# Fitting a nanobody to a STAS domain, side chain by side chain

An arginine stood at the heart of this site, the second of two neighbors on a helix. With its charged tip and long, greasy stem, it offered salt bridges, hydrogen bonds and a surface to lean on. It belonged to the target, a STAS domain-containing protein from Actinomycetes, and the binder was a 123-residue nanobody.

Target sequence: MTAEPMTAMLELPQLSGGRRRAAALVDAGHLPEDLSDASVTIDARQLLAGTESFADELVKILLLDRKAETLNVINVSDDFALFLEQAAKTHSVSRRLVVDRF

Starting nanobody: QVQLVESGGGLVQAGGSLRLSCAASGAIDRIDFITWFRQAPGKEREFVAAVLLEDDSTTYLPSVKGRFTISRDNAKNTVYLQMSSLKPEDTAVYYCGGIDINSDPTTENVDYWGQGTQVTVSS

In silico complex, binder last:
Amino acid sequence: MTAEPMTAMLELPQLSGGRRRAAALVDAGHLPEDLSDASVTIDARQLLAGTESFADELVKILLLDRKAETLNVINVSDDFALFLEQAAKTHSVSRRLVVDRF
Amino acid sequence: QVQLVESGGGLVQAGGSLRLSCAASGAIDRIDFITWFRQAPGKEREFVAAVLLEDDSTTYLPSVKGRFTISRDNAKNTVYLQMSSLKPEDTAVYYCGGIDINSDPTTENVDYWGQGTQVTVSS
Repeated sequence: MTAEPMTAMLELPQLSGGRRRAAALVDAGHLPEDLSDASVTIDARQLLAGTESFADELVKILLLDRKAETLNVINVSDDFALFLEQAAKTHSVSRRLVVDRF
Repeated sequence: QVQLVESGGGLVQAGGSLRLSCAASGAIDRIDFITWFRQAPGKEREFVAAVLLEDDSTTYLPSVKGRFTISRDNAKNTVYLQMSSLKPEDTAVYYCGGIDINSDPTTENVDYWGQGTQVTVSS
């Protein structure tokens, strides 16, 4: 039986800050509440500035609350990549986070 | 309506320090980011730094990180940009901007602007 995992794509805004805006981004993506059979890709190509709280909330919502199998973040700067990696470590989900830096 | 007023610009020698102020008044509960931009002669306006008013999280243009620091005095509704180790390349008009909580948070969607304050760094 052929199975293709669900893949979803989100794009970060240029100023990605705050937990409220992180939740709004995910909601605007119209993603299922249960992502346990899915991989989520976040494209950070537009990002100029991101905050620790935004990164932490993104990881919490997608990997903890919605249980995405993998969170892939591409085109991300060193600074925001470190925030994501720290958030994943804090929530014990580092193995499900993949970061592809510029 | 929100009003933003910058102050604290001036002439400083390379290696020196300045502190800019952005005083906010009016319907300030409508904004969630205070931003700093700068524009050198003949160049496009460039993002410098931002603070999220909800939790004081900050972010900086990489070339100023470690040299510039945002702080706040909430009693005065004022955001400061402390600039140190200034270089001639930091010479610009510095603008304070505010992003409405309902606007997409992009550099093209800054909803409120101050008039700017000149910073000149001599070699």

All structures and outcomes here were computed rather than measured, so read every effect on binding as a prediction. Residues are numbered sequentially along each chain, not by an antibody scheme.

That arginine was Arg21, and at the start the nanobody's CDR1 and CDR3 loops both reached it. CDR3 also ran along the target's Pro13–Leu15 loop, while CDR2 met its Arg20, Thr51 and Ser53. A script chose changes to the nanobody, and each mutant was built on and compared with the best design so far, called the reference.

## Asp100Thr

Asp100Thr, in CDR3, scored level with the reference. Both residues hydrogen-bonded to the target's Arg21 through their backbone, which probably explains why the acidic side chain could go.

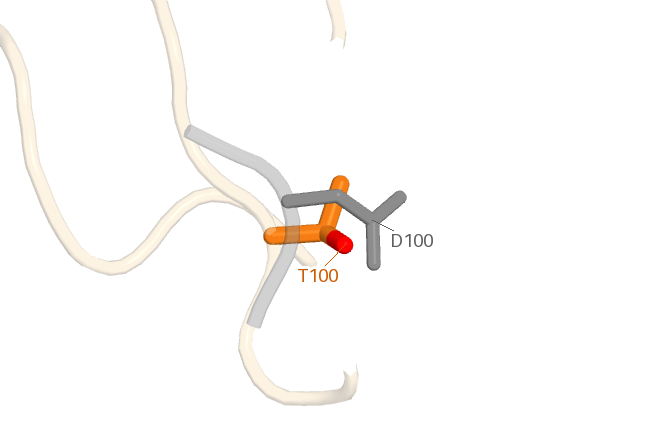
Asp100Thr, with no target residue near enough to draw; close-ups show old side chains in gray, new ones in orange and target residues in blue. In every panel, a dashed line is a polar contact in that particular model; the description keeps to bonds found in a majority of the models.

## Asp32Arg/Phe33Ser

The CDR1 pair Asp32Arg/Phe33Ser scored far below the reference. Asp32 had formed a salt bridge with the target's Arg21, and Phe33 had rested against Gly17 and Arg21. The mutant could not be placed reliably on the target. Putting a positive charge near an arginine and removing an aromatic ring could each have contributed.

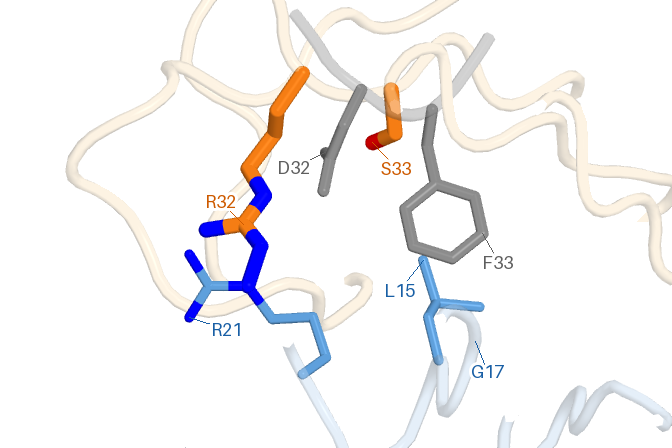
Asp32Arg/Phe33Ser with the target's Leu15, Gly17 and Arg21.

## Pro105Glu/Thr107Arg

With Pro105Glu/Thr107Arg in CDR3, the score hardly moved. Glu105 kept proline's packing against the target's Pro13 and Arg21 but lost both packing and a backbone hydrogen bond with Leu15. Arg107 only grazed Gln14 and Gln46, where threonine had hydrogen-bonded to Gln14. New contacts, including the binder's Ile99 against Leu15, may have compensated.

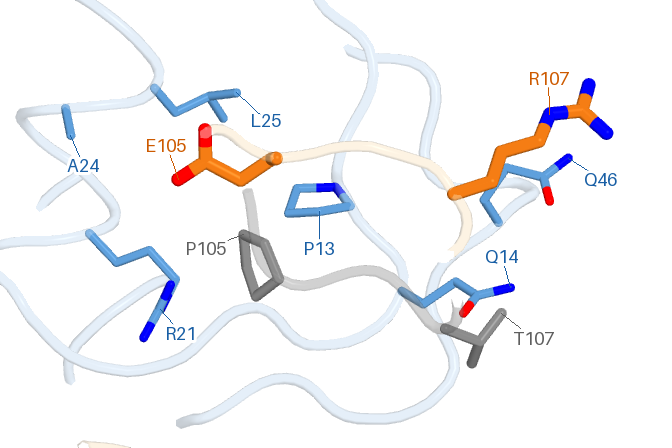
Pro105Glu/Thr107Arg near the target's Pro13, Gln14 and Arg21, with the old binder overlaid on the new pose.

## Ser103Phe

Ser103Phe, also in CDR3, tied with the reference. A backbone hydrogen bond to the target's Arg21 gave way to packing against it, a natural role for an aromatic ring. However, the binder's Phe33 left Arg21, and Pro105 lost its contact with Pro13 and its hydrogen bond to Leu15. It looked like an even trade.

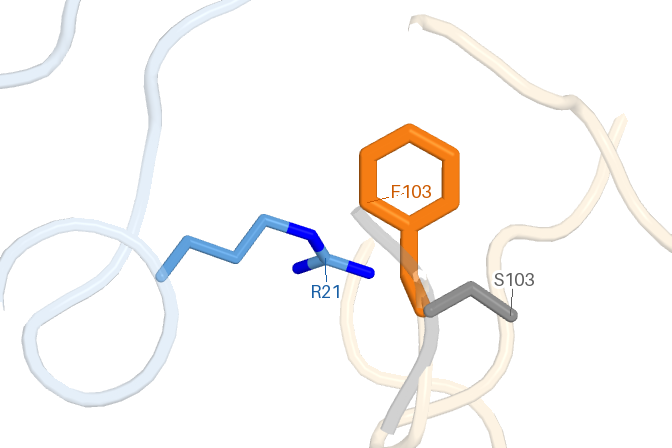
Ser103Phe beside the target's Arg21, with the old binder overlaid on the new pose.

## Ser57Tyr

In CDR2, Ser57Tyr scored about the same as the reference. Tyrosine lay against the target's Thr51, as serine had. The binder's Leu52 picked up Gly17, but in the framework Phe47 lost Leu15 and Ala49, and Lys65 lost its salt bridge to the target's Asp79.

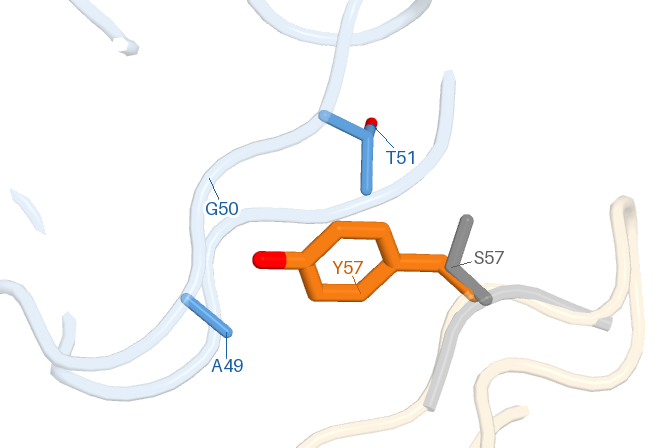
Ser57Tyr with the target's Ala49, Gly50 and Thr51, the old binder overlaid on the new pose.

## Ile101Leu

The CDR3 change Ile101Leu left the score essentially unchanged. Either isomer merely brushed the target's Arg20 and Arg21, so little seemed to be at stake. The binder's Leu52 gained contacts with Gly17 and Thr51, while Phe33 came off Arg21 and Phe47 off Ala49.

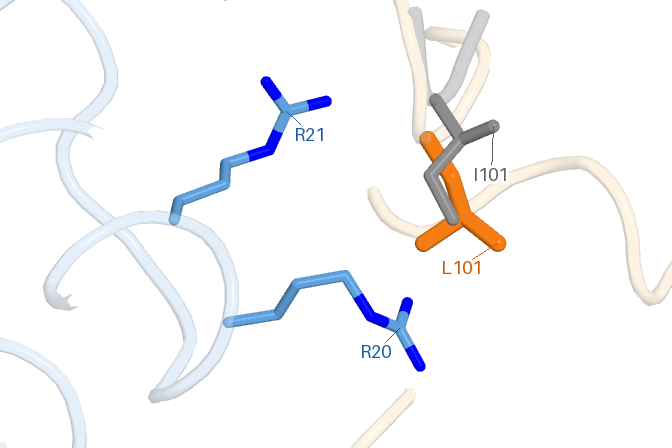
Ile101Leu beside the target's Arg20 and Arg21.

## Asp32Thr/Asp100Asn

Asp32Thr/Asp100Asn scored below the reference. It removed two acids that had met the target's Arg21, one through a salt bridge and one through its backbone, and no dependable pose emerged. Since position 100 had already accepted a neutral residue, Asp32 was the likelier loss, though the pair could not prove it.

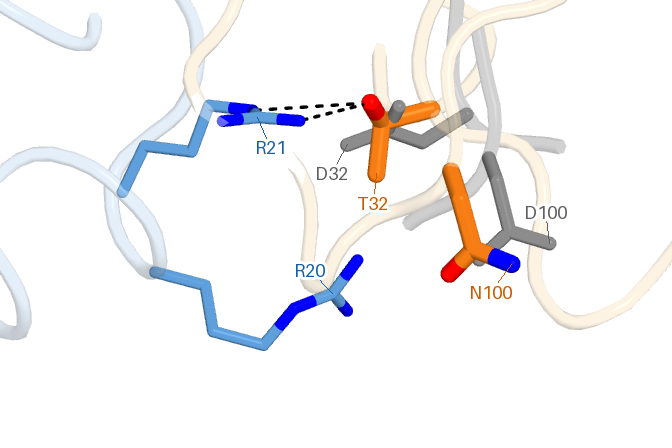
Asp32Thr/Asp100Asn with the target's Arg20 and Arg21.

## Ile101Val

Ile101Val came out even with the reference. Isoleucine had skimmed both target arginines, and the shorter valine skimmed only Arg21. The binder's Phe33 again lost its packing on Arg21, at no evident cost.

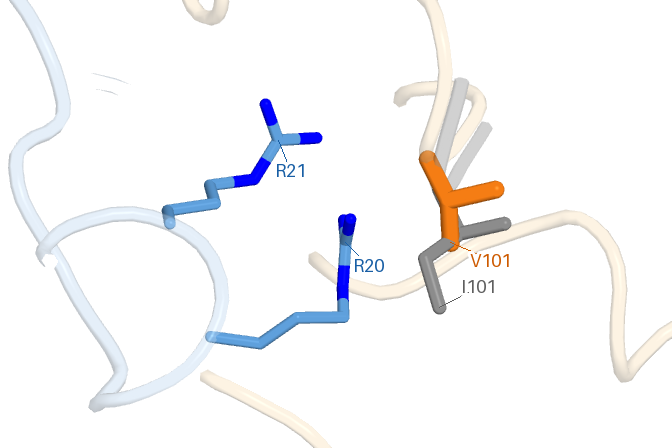
Ile101Val next to the target's Arg20 and Arg21.

## Asp32Asn/Phe33Arg

Asp32Asn/Phe33Arg landed far below the reference, and its pose was uncertain. Asparagine resembles aspartate in shape but cannot form its salt bridge with the target's Arg21. Arginine, meanwhile, put a positive charge where a ring had covered Gly17 and Arg21. Either change could have done the damage.

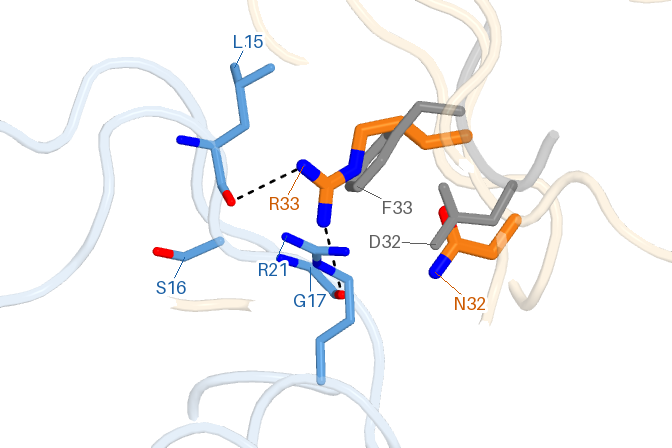
Asp32Asn/Phe33Arg with the target's Leu15, Ser16, Gly17 and Arg21.

## Ile101Phe

For Ile101Phe, the score was much like the reference's. The larger ring packed against the target's Arg20, which isoleucine had hardly reached, yet the added contact brought no advantage. In this setting, position 101 accepted hydrophobic side chains of quite different sizes.

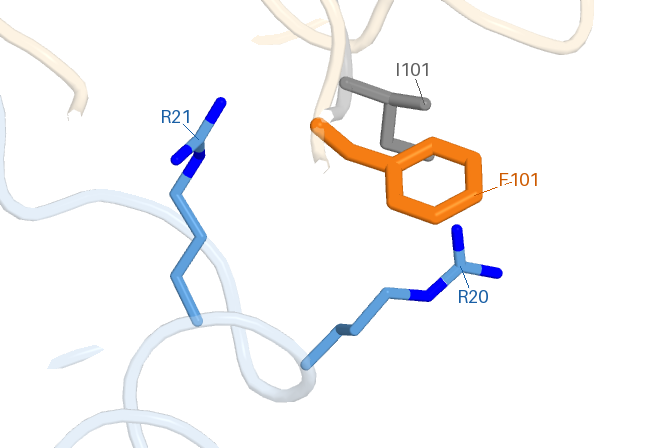
Ile101Phe alongside the target's Arg20 and Arg21.

## Thr106Leu

Thr106Leu, in CDR3, scored above the reference and replaced it. Threonine had sat against Gln14 in the target's loop. The pose shifted, and leucine settled on Ala28 in the helix, a small nonpolar surface that plausibly suited it.

The binder's Asp32 gained a second salt bridge, to Arg20, while Phe47 reached the target's Leu48 and Leu52 reached Gly17. Phe33 and Ser103 lost their contacts with Arg21, and Pro105 left Pro13. The benefit may therefore have come from the whole rearrangement.

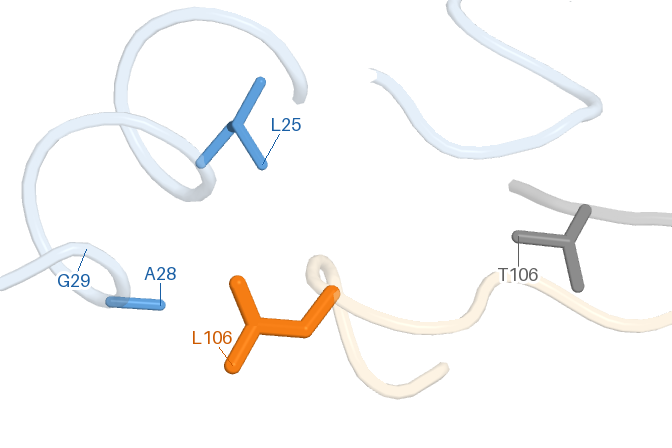
Thr106Leu with the target's Leu25, Ala28 and Gly29, the old binder overlaid on the new pose.

## Arg30Ile/Ile101Val

Added to the Leu106 reference, Arg30Ile/Ile101Val made no real difference to the score. Position 30, in CDR1, had no lasting contact with the target as either residue. In the shifted pose, Ile101 had packed on the target's Arg20 and hydrogen-bonded to it through its backbone, whereas valine only grazed the two arginines. Neither change was kept.

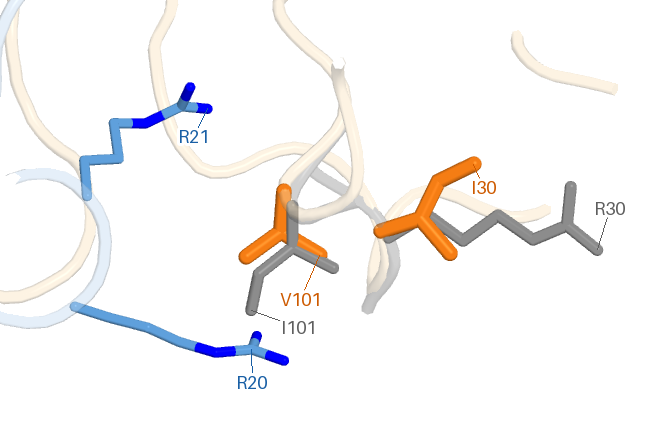
Arg30Ile/Ile101Val with the target's Arg20 and Arg21.

## Asp55Ser

The CDR2 change Asp55Ser scored below the reference. By now Asp55 made only glancing contact with the target's Ser53, and serine made no consistent contact, which hardly explained the drop.

More happened elsewhere. The binder's Asp32 and Ile101 lost their salt bridge and hydrogen bond to Arg20, and Glu108 exchanged a salt bridge with Arg21 for contacts with Gln14. Removing an acid may have indirectly loosened the hold on the arginines.

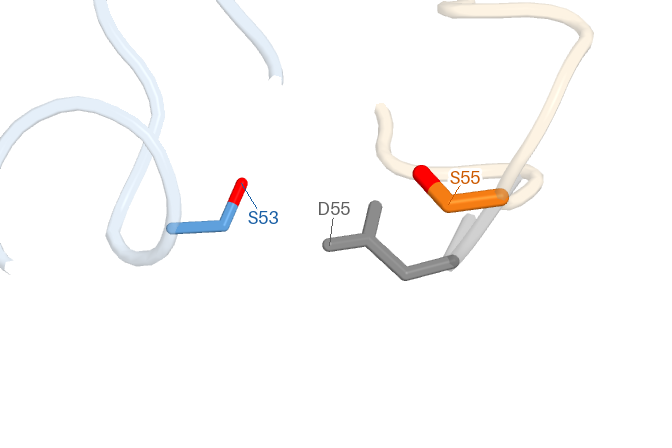
Asp55Ser beside the target's Ser53.

## Asp32Val

Asp32Val fell below the reference. Aspartate had formed salt bridges with the target's Arg20 and Arg21, while valine just brushed Arg21. New packing, by the binder's Leu106 on Leu25 and Glu108 on Leu15, did not make up the difference. This mutant isolated position 32 and supported the idea that its negative charge mattered.

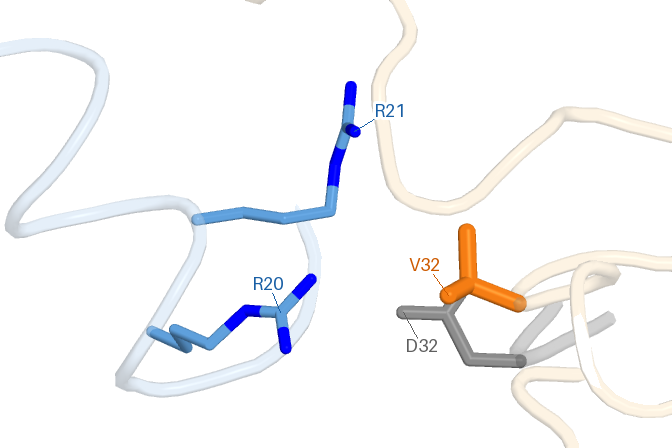
Asp32Val with the target's Arg20 and Arg21.

## Asp32Lys/Ile99Arg

With Asp32Lys/Ile99Arg, the score dropped far below the reference. Asp32 had paired with both target arginines, and Ile99, in CDR3, had packed on Leu15. The mutant found no convincing pose. Two new positive charges near a basic patch were probably unwelcome, though their separate effects were unknown.

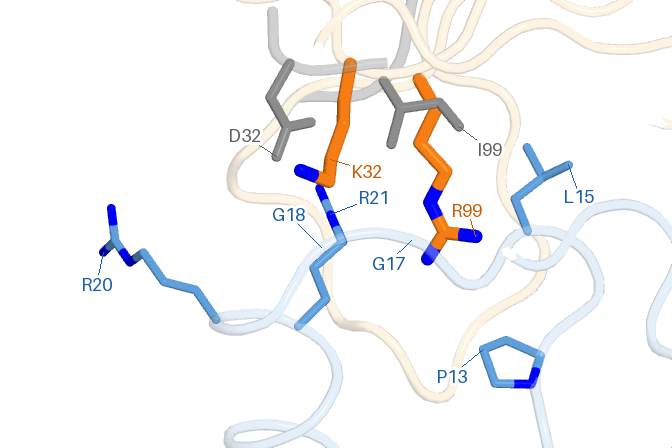
Asp32Lys/Ile99Arg with target residues including Leu15, Arg20 and Arg21.

## Ile99Ala/Ile101Val

Ile99Ala/Ile101Val scored far above the reference and took its place. Ile99 had packed on the target's Leu15, whereas alanine only lightly touched Leu15 and Arg21. Val101 kept the backbone hydrogen bond to Arg20 but gave up isoleucine's packing there.

These reduced contacts did not explain the gain. Perhaps two smaller side chains let CDR3 seat more comfortably. Valine at 101 had brought no benefit while Ile99 was present, so it was unlikely to be the sole cause.

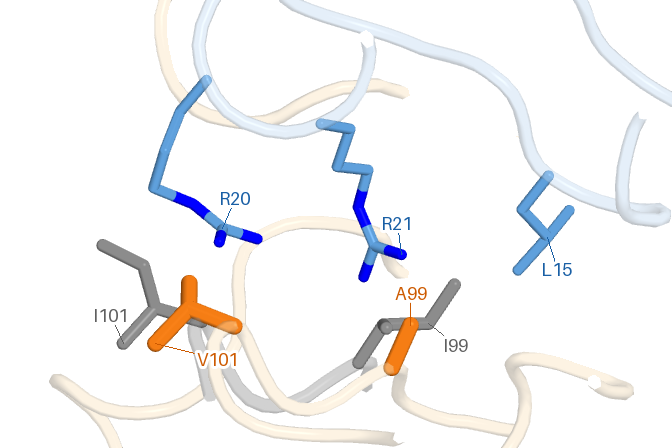
Ile99Ala/Ile101Val with the target's Leu15, Arg20 and Arg21.

## Val101Leu/Asn109Asp

Val101Leu/Asn109Asp, both in CDR3, scored far below the updated reference, with no trustworthy pose. Val101's backbone had bonded to the target's Arg20, and Asn109 had packed on Leu15 and hydrogen-bonded to its backbone. Aspartate cannot donate a hydrogen bond as asparagine's amide can, and leucine added bulk. Either might have disrupted the fit.

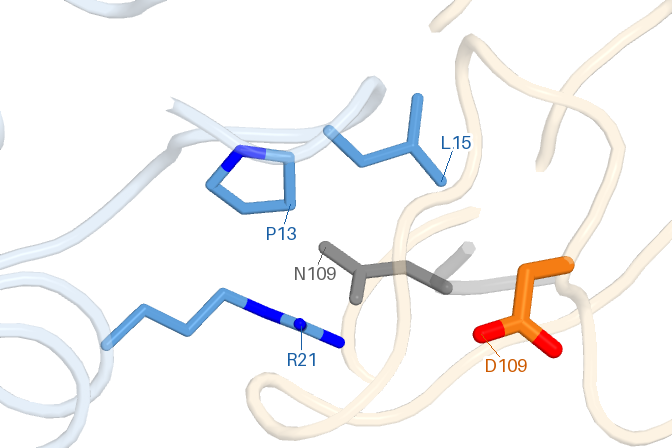
Asn109Asp from Val101Leu/Asn109Asp, overlaid on the earlier pose with the target's Pro13, Leu15 and Arg21.

## Val101Ile

Val101Ile put the score far below the reference. Valine had made a backbone hydrogen bond to the target's Arg20, but with the original isoleucine restored, the binder could no longer be placed with confidence. Ala99 was therefore not enough without Val101, and the two appeared to work together. Position 101, forgiving beside Ile99, may have had less room beside Ala99, although no contact showed why.

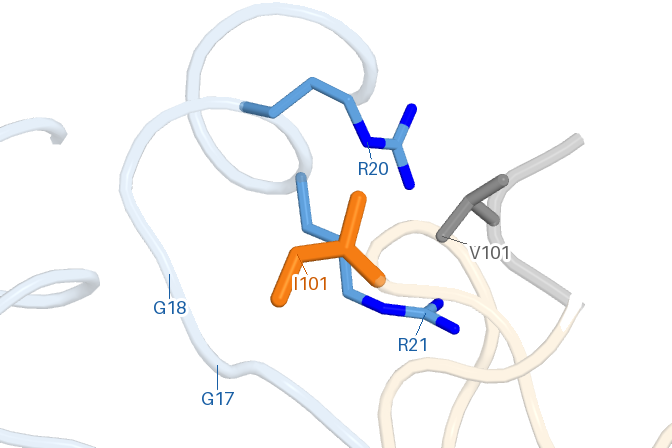
Val101Ile overlaid on the earlier pose, with the target's Gly17, Gly18, Arg20 and Arg21.

## What this target wants from a binder

The best design was Ile99Ala/Ile101Val/Thr106Leu, with all its changes in CDR3. It scored far above the start and had a confidently predicted interface.

Final nanobody: QVQLVESGGGLVQAGGSLRLSCAASGAIDRIDFITWFRQAPGKEREFVAAVLLEDDSTTYLPSVKGRFTISRDNAKNTVYLQMSSLKPEDTAVYYCGGADVNSDPLTENVDYWGQGTQVTVSS

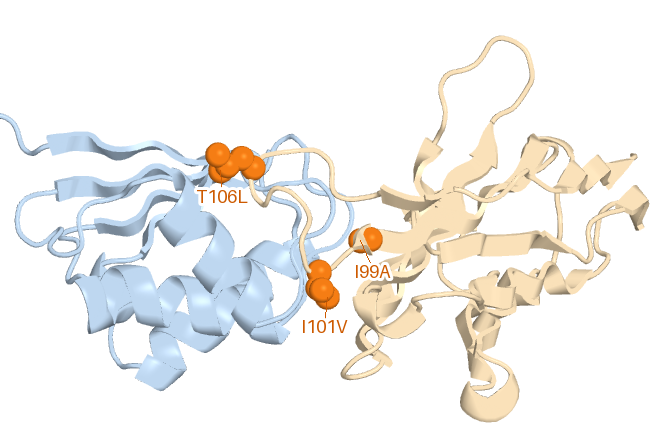
The final complex, with the target in pale blue, the binder in pale orange and side chains that differ from the start as orange spheres.

The predictions favored meeting the target's arginines with an acid and with backbone. The binder's Asp32 paired with Arg21, while the backbones of Asp100 and Val101 bonded to Arg21 and Arg20. Every mutant lacking Asp32 scored lower, and Asp55 was also worth keeping, despite its faint direct contact.

Around that polar center, the models favored mostly nonpolar cover. Leu106 and Pro105 lay on the target's Ala28, with Pro105 also on Ala24. Phe33 spanned Leu15–Gly17 and Arg21, and the framework's Phe37 and Phe47 met Leu48. Asn109 supplied an amide next to Leu15, though neither it nor Phe33 was changed alone.

For predicted binding, the advice is to keep an acid at 32, a hydrophobic residue such as leucine at 106, and small Ala99 and Val101 as a pair. Avoid new positive charge facing the arginines, and avoid enlarging position 101 once Ala99 is in place.